# Nanobody substitutions against a bacterial XRE family transcriptional regulator

Target, an XRE family transcriptional regulator (possibly a single domain): MFGDYFKELRKSKDVTQKQIADAIGKSTMLISGIETGKNGPFTEADLESVSEVLSLSEVEKKQLFIEAAKAKGTLPIHLLDYVIKHDEVFCLLEILAQRKLEGTSLTEIVRYAKEIE

Starting nanobody (VHH, 124 residues): QVQLVESGGGLVQAGGSLRLSCAASERIDDLYAAGWFRQAPGKEREFVAAIKLAGFSKDYADSVKGRFTISRDNNKNTISLQMNSLKPEDTAVYYCAATDIRTDGSRLRGYDHWGQGTQVTVSS

Computed backbone of the complex, before any changes:
């Protein structure tokens, strides 16, 4: 899944596997392996360099970090740091999970959070 | 504040094709998702197709799968809907929508920005 997404992203910016490989100091074989799913996704350190080579917007960069983290079964590091620092977020997540909120209910919660205060 | 302008609507015979276009006032790279909805006379606005621009995934209503294709053109800053094998039940006003919020792209409530709509009429 990450591999297909990344291949589409890279192609959308007209950037070759070699250009990615050169920018992060890795082989083209590693990049190909990531795109085919033979290798796991980039580390976040490599993702910073990949984002610069691809000239990603803020929205595109957030998506890249999220897709890589999801493929590893985790969250981007900056979100993990945020959650750890805020007990209220643990409480919120537990309520959402216990109530099994999803779909439209989650969308409305996101919209409320964006507009609160 | 993104502004959306639809074009390409019109009258077409059943079995024909139309291509709708949606011009965005901001770069579509700064949007999370864009989509098309439609509203027939006397009916509620319904989902047609969406593209998660940052995520590259596409989604379609069951009634249009295989006949409609949503696409993007970053150079022209547009989102398009190619409509093939049109049927009289496809007659509706078609609305372009966009959002910068990371949400499910198939839900009307997930969109903050809407065009004024373009009429598509499919005759028998």
């Amino acid at each position: 899944m990450f591999g297909d997404y990344f291949k589409e992203l890279r192609k959308s910016k007209d950037v070759t596997q070699k250009q990615i490989a050169d920018a992060i100091g890795k082989s083209t074989m590693l990049i190909s392996g990531i795109e085919t799913g033979k290798n796991g996704p980039f580390t976040e350190a490599d993702l910073e360099s990949v984002s610069e080579v691809l000239s990603l917007s803020e929205v595109e960069k957030k998506q890249l970090f999220i897709e890589a983290a999801k493929a590893k079964g985790t969250l981007p590091i900056h979100l993990l740091d945020y959650v750890i620092k805020h007990d209220e977020v643990f409480c919120l997540l537990e309520i959402l999970a216990q109530r099994k909120l999803e779909g439209t209910s989650l969308t409305e919660i996101v919209r409320y959070a964006k507009e609160i205060e | 504040q993104v502004q959306l302008v639809e074009s390409g609507g019109g009258l077409v015979q059943a079995g024909g094709s139309l291509r709708l276009s949606c011009a965005a006032s901001e770069r579509i790279d700064d949007l999370y998702a864009a989509g098309w909805f439609r509203q027939a006379p006397g009916k509620e606005r319904e989902f047609v197709a969406a593209i998660k621009l940052a995520g590259f995934s596409k989604d379609y209503a069951d009634s249009v799968k295989g006949r409609f294709t949503i696409s993007r053109d970053n150079n022209k800053n547009t989102i398009s809907l190619q409509m093939n094998s049109l049927k009289p039940e496809d007659t509706a006003v078609y609305y372009c929508a966009a959002t910068d919020i990371r949400t499910d792209g198939s839900r009307l409530r997930g969109y903050d920005h809407w065009g004024q709509g373009t009429q598509v009429t499919v005759s028998s």

The site was mostly helical. Binder D29 in CDR1 paired with target K13, and binder F56 in CDR2 rested on target Y5, E8, L9 and S12. CDR3 reached target Q63 and I66 and followed the target helix from G103 to K114.

All binding outcomes here came from predictions of the interface, and the structures too were computed, not measured. Numbering is sequential along each chain and follows no antibody scheme. Each mutant was made from the best nanobody so far, called the parent.

## 1. G55K and G110L

With G55K and G110L, the mutant ranked level with the parent and was not kept. Both glycines had only grazed the target. Binder L110 now lay against target T107, V110 and R111, while binder K55 approached the like-charged target K70. Better packing and repulsion may have cancelled out.

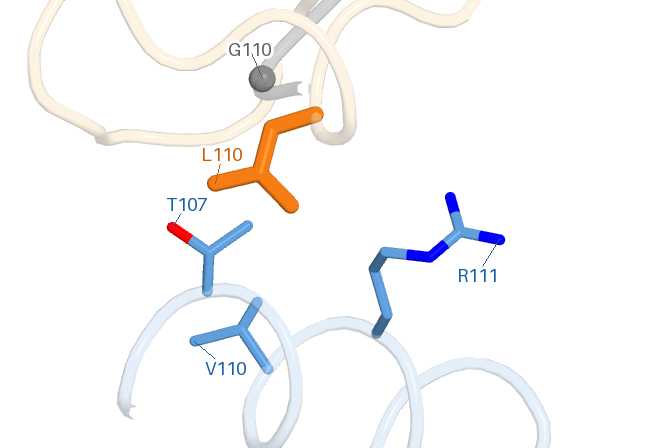
G110L, with the old residue in gray, the new side chain in orange and target T107, V110 and R111 in blue. Here and below, any dashes link polar atoms that lie close in one sampled model; only those that persist from model to model count as bonds in the text.

## 2. D29G and Y111I

D29G with Y111I gave a large predicted loss, and no reliable pose. Besides its salt bridge to target K13, binder D29 had made a backbone hydrogen bond with target S57 and touched target E60. Binder Y111 had made little contact, so D29G was the more obvious suspect, though it was not isolated.

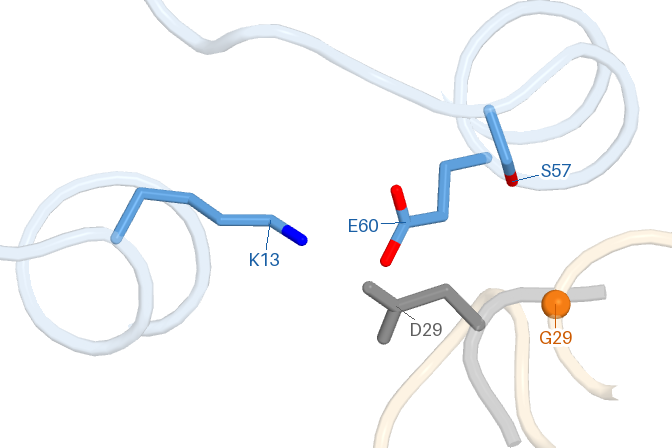
D29G beside target K13, S57 and E60.

## 3. D29F and R109D

Computed binding went down sharply with D29F and R109D, and the nanobody could not be placed with confidence. Both positions had formed salt bridges, binder D29 with target K13 and binder R109 with target E108. Phenylalanine could not replace the first, and aspartate may have turned the second into a repulsion.

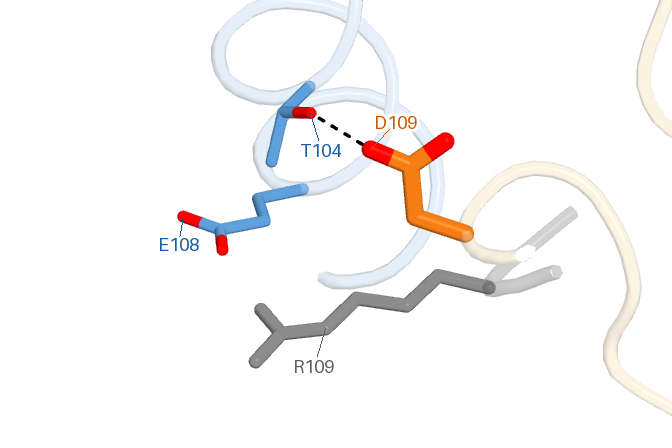
R109D near target T104 and E108.

## 4. G55D and R109K

The mutant carrying G55D and R109K scored far below the parent. No dependable pose remained to show why. Lysine kept the charge but may have lacked arginine's reach toward target E108, or binder D55 may have been unwelcome near target E67.

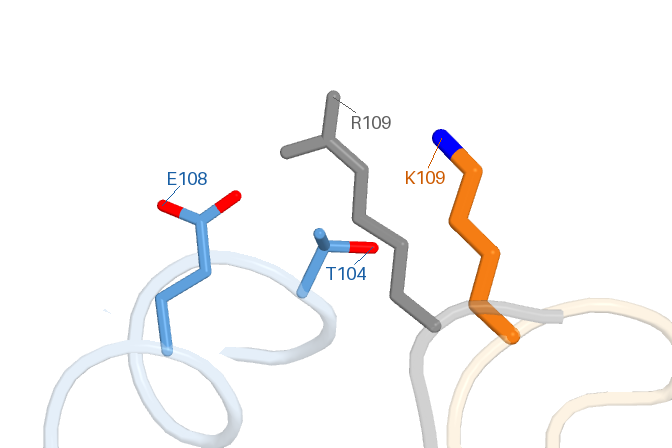
R109K with target T104 and E108.

## 5. F56W and G110R

F56W plus G110R was expected to be a much weaker binder, and its placement was uncertain. Tryptophan may have been too bulky for the target patch that held binder F56. Alternatively, binder R110 may have been repelled by target R111.

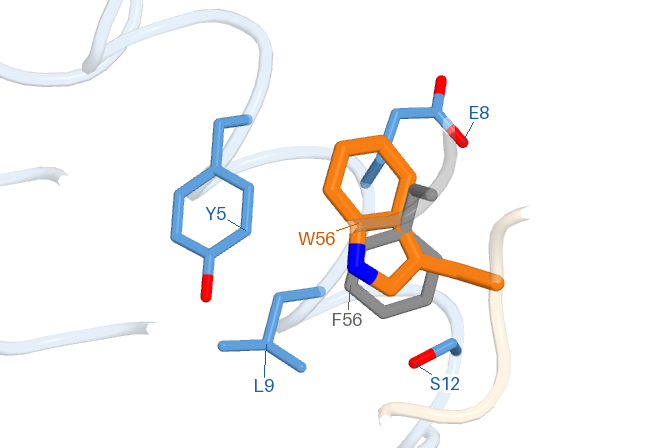
F56W against target Y5, E8, L9 and S12.

## 6. G55R and I101L

G55R with I101L ranked higher and became the parent. Where glycine had offered almost nothing, binder R55 lay on target Q63 and formed a salt bridge with target E67, despite the nearby target K70. Binder L101 touched target K114 as isoleucine had, and binder D112 gained a salt bridge to that lysine. The contacts pointed toward the arginine, but the two substitutions were not separated.

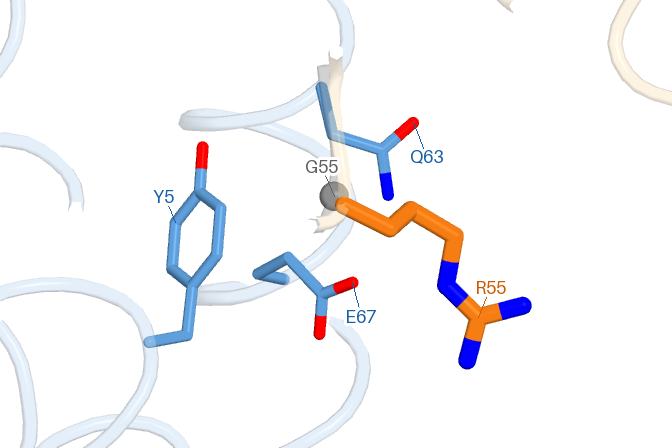
G55R among target Y5, Q63 and E67.

## 7. D29S and R102F

D29S and R102F left computed binding about unchanged, and the parent stayed. Binder S29 kept the backbone hydrogen bond with target S57 but lost the salt bridge. Binder F102 traded a hydrogen bond to target Q63 for packing across target K62, Q63 and I66, and removed a positive charge near target K70. The effects may have offset each other.

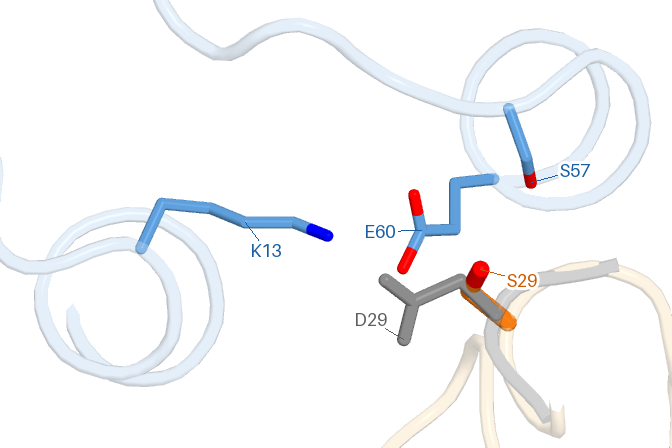
D29S next to target K13, S57 and E60.

## 8. D104L and R107Y

A large predicted loss followed D104L and R107Y. In the parent, binder D104 had skimmed target G103, and binder R107 had hydrogen-bonded to target T104. The mutant had no trustworthy pose, and those modest contacts did not explain so steep a fall.

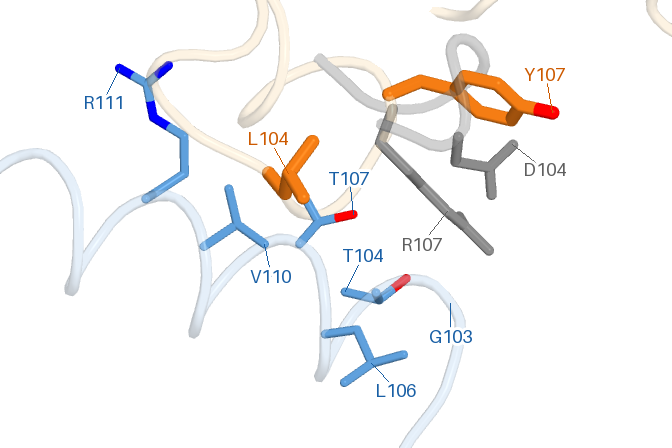
D104L and R107Y laid onto the parent's pose, with target G103, T104, L106, T107, V110 and R111.

## 9. R55F and R107Y

R55F combined with R107Y ranked far lower, with no settled binding mode. Phenylalanine could not keep the salt bridge to target E67, although the change at binder position 107 may also have contributed.

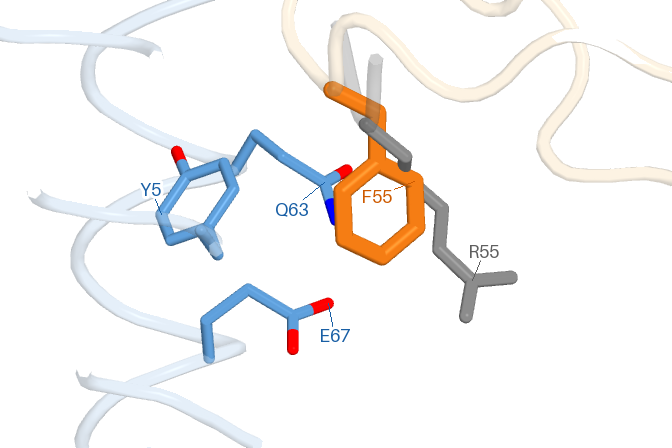
R55F near target Y5, Q63 and E67.

## 10. D29S and D104L

Together, D29S and D104L scored far below the parent and yielded no reliable complex. D29S had been tolerated alongside R102F, so its cost may have depended on the accompanying substitution. Here the nanobody lost two negative charges, including the partner of target K13.

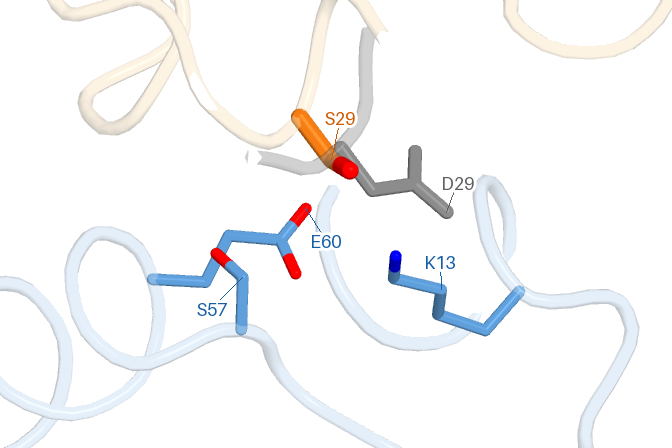
D29S with target K13, S57 and E60.

## 11. L31T and R55M

L31T with R55M sent computed binding far down and left the pose in doubt. Binder L31 had only brushed target V59, though it might have supported the shape of CDR1. Methionine kept a long side chain at binder position 55 but offered no charge to target E67.

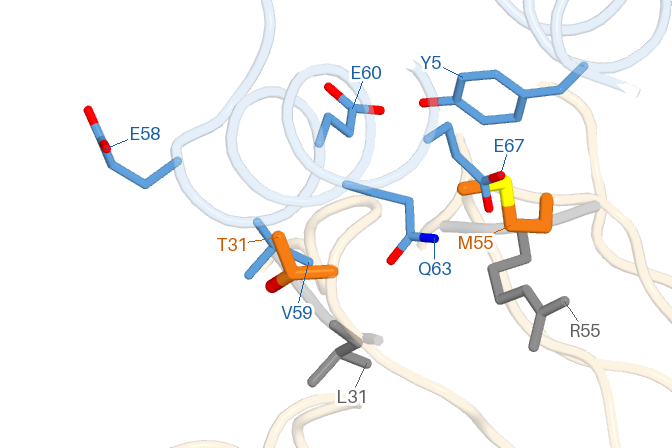
R55M and L31T laid onto the parent's pose, with target Y5, E58, V59, E60, Q63 and E67.

## 12. R102F and R107Y

The R102F and R107Y mutant was expected to be a stronger binder, and both substitutions were carried forward. Binder F102 spread over target V59, K62, Q63 and I66. Binder Y107 replaced arginine's hydrogen bond to target T104 with one to target E108 and lay along target T104, T107 and E108. Between the rings, binder T103 and D104 also settled against the target.

Aromatic rings can cover the carbon-rich parts of a polar helix, which may explain the gain. Yet R107Y had featured in two large predicted losses, suggesting that it needed the right surroundings, perhaps binder F102.

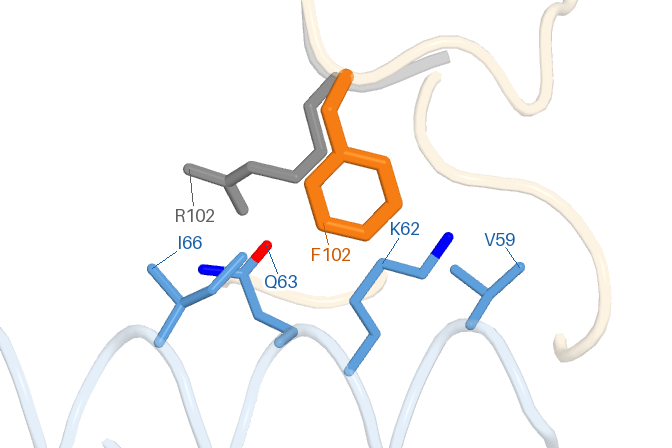
R102F against target V59, K62, Q63 and I66.

## 13. R55Q and D104L

R55Q and D104L scored about even with the new parent and were not adopted. Binder Q55 still touched target Q63 but gave up the salt bridge to target E67, and binder F102 and T103 lost some packing. Binder L104 added contact with target T104, possibly compensating.

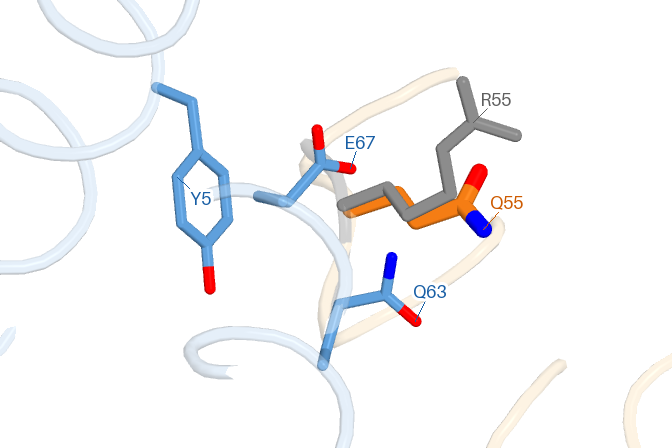
R55Q beside target Y5, Q63 and E67.

## 14. R55V and D104E

R55V with D104E produced a predicted loss. Valine likewise kept contact with target Q63 without the salt bridge, and CDR3 again shed some packing. Binder E104 reached only target G103, as aspartate had, and apparently gave nothing back.

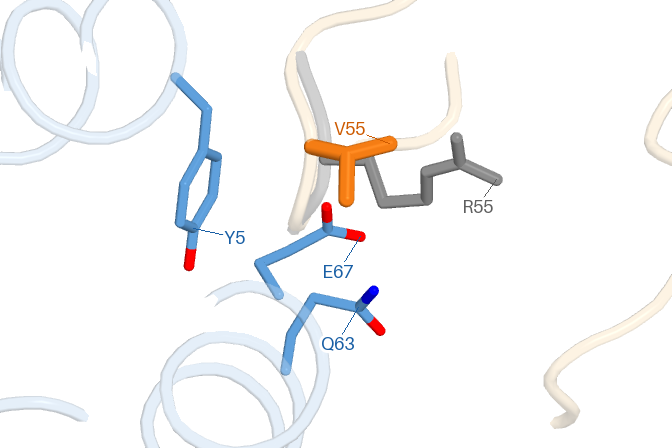
R55V with target Y5, Q63 and E67.

## 15. L31H and F56Y

The L31H and F56Y mutant ranked much lower. Binder H31 stayed as peripheral as leucine. Binder Y56 made hydrogen bonds to target S12 and E60 but lost the ring's contact with target Y5 and E8. The hydroxyl may have pulled the ring off its seat, although L31H could not be excluded as a cause.

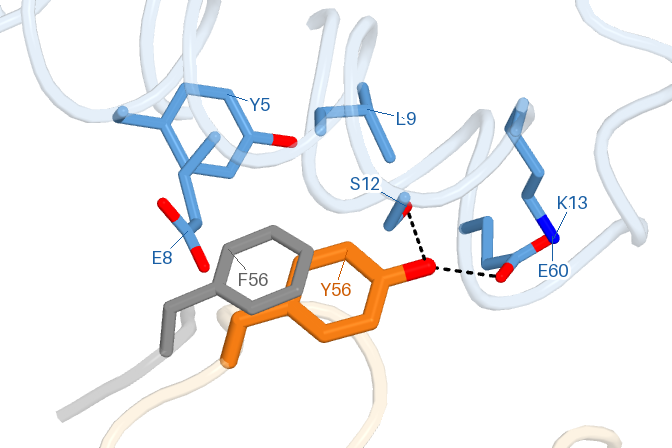
F56Y among target Y5, E8, L9, S12, K13 and E60.

## 16. D104L and S106T

Computed binding went up with D104L and S106T, and both were kept. Aspartate had touched only target G103, whereas binder L104 covered target G103 and T104 and made a backbone hydrogen bond with target T107. Binder position 106 had no lasting contact before or after, so any effect there was presumably indirect. Given mutants 8 and 10, leucine seemed to suit the loop only once binder F102 and Y107 were present.

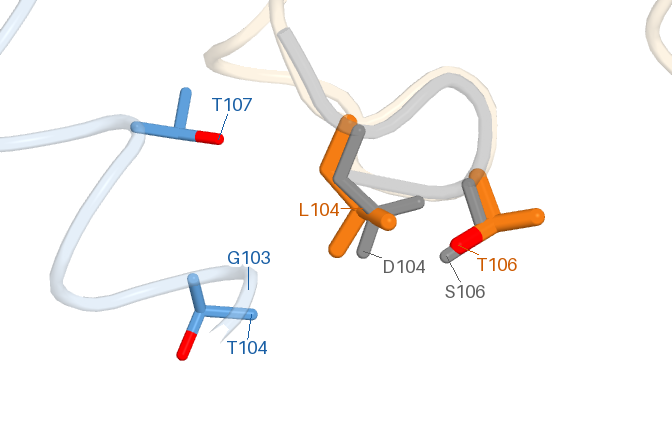
D104L and S106T near target G103, T104 and T107.

## 17. T103H and Y111W

T103H plus Y111W scored far below the parent. Binder H103 kept threonine's contact with target V110 but not with target T107, and the adjacent binder F102 and L104 both lost packing. Binder W111 remained marginal. The larger histidine may have lifted the loop, though it was not tested alone.

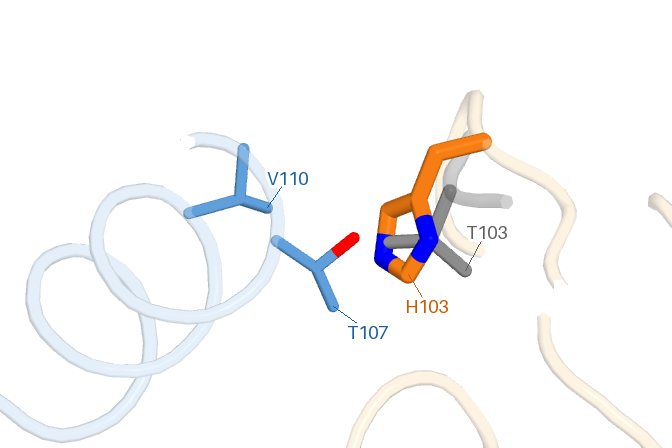
T103H against target T107 and V110.

## The resulting design

Mutant 16 was the best overall and ranked far above the start. It carried G55R, I101L, R102F, D104L, S106T and R107Y, and its interface was predicted with confidence.

Final sequence: QVQLVESGGGLVQAGGSLRLSCAASERIDDLYAAGWFRQAPGKEREFVAAIKLARFSKDYADSVKGRFTISRDNNKNTISLQMNSLKPEDTAVYYCAATDLFTLGTYLRGYDHWGQGTQVTVSS

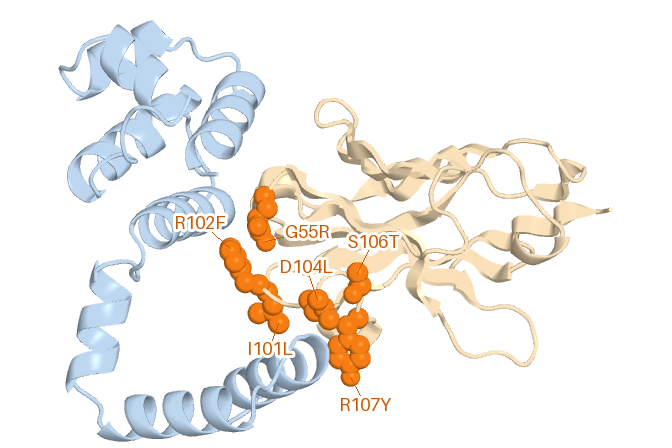
The final complex, with the target in pale blue, the binder in pale orange and side chains that differ from the start as orange spheres.

## What this target wanted from a binder

The predictions favored a largely uncharged CDR3 stretch packed across two target helices. This meant phenylalanine at binder position 102, a compact threonine at 103, leucine at 104 and a hydrogen-bonding tyrosine at 107. These appeared to work as a set, since D104L and R107Y also occurred in large predicted losses. In CDR2, the best designs kept a plain phenyl ring at position 56.

Around this packing, the predictions favored salt bridges from binder D29, R55 and R109 to target K13, E67 and E108, respectively. No mutant that replaced one of these binder residues ranked higher, although polar S29 and Q55 were each tolerated in one pairing. Because substitutions always came in pairs, individual roles remained inferences. With that caveat, the predictions argued against breaking those salt bridges, making binder F56 larger or more polar, or crowding binder position 103.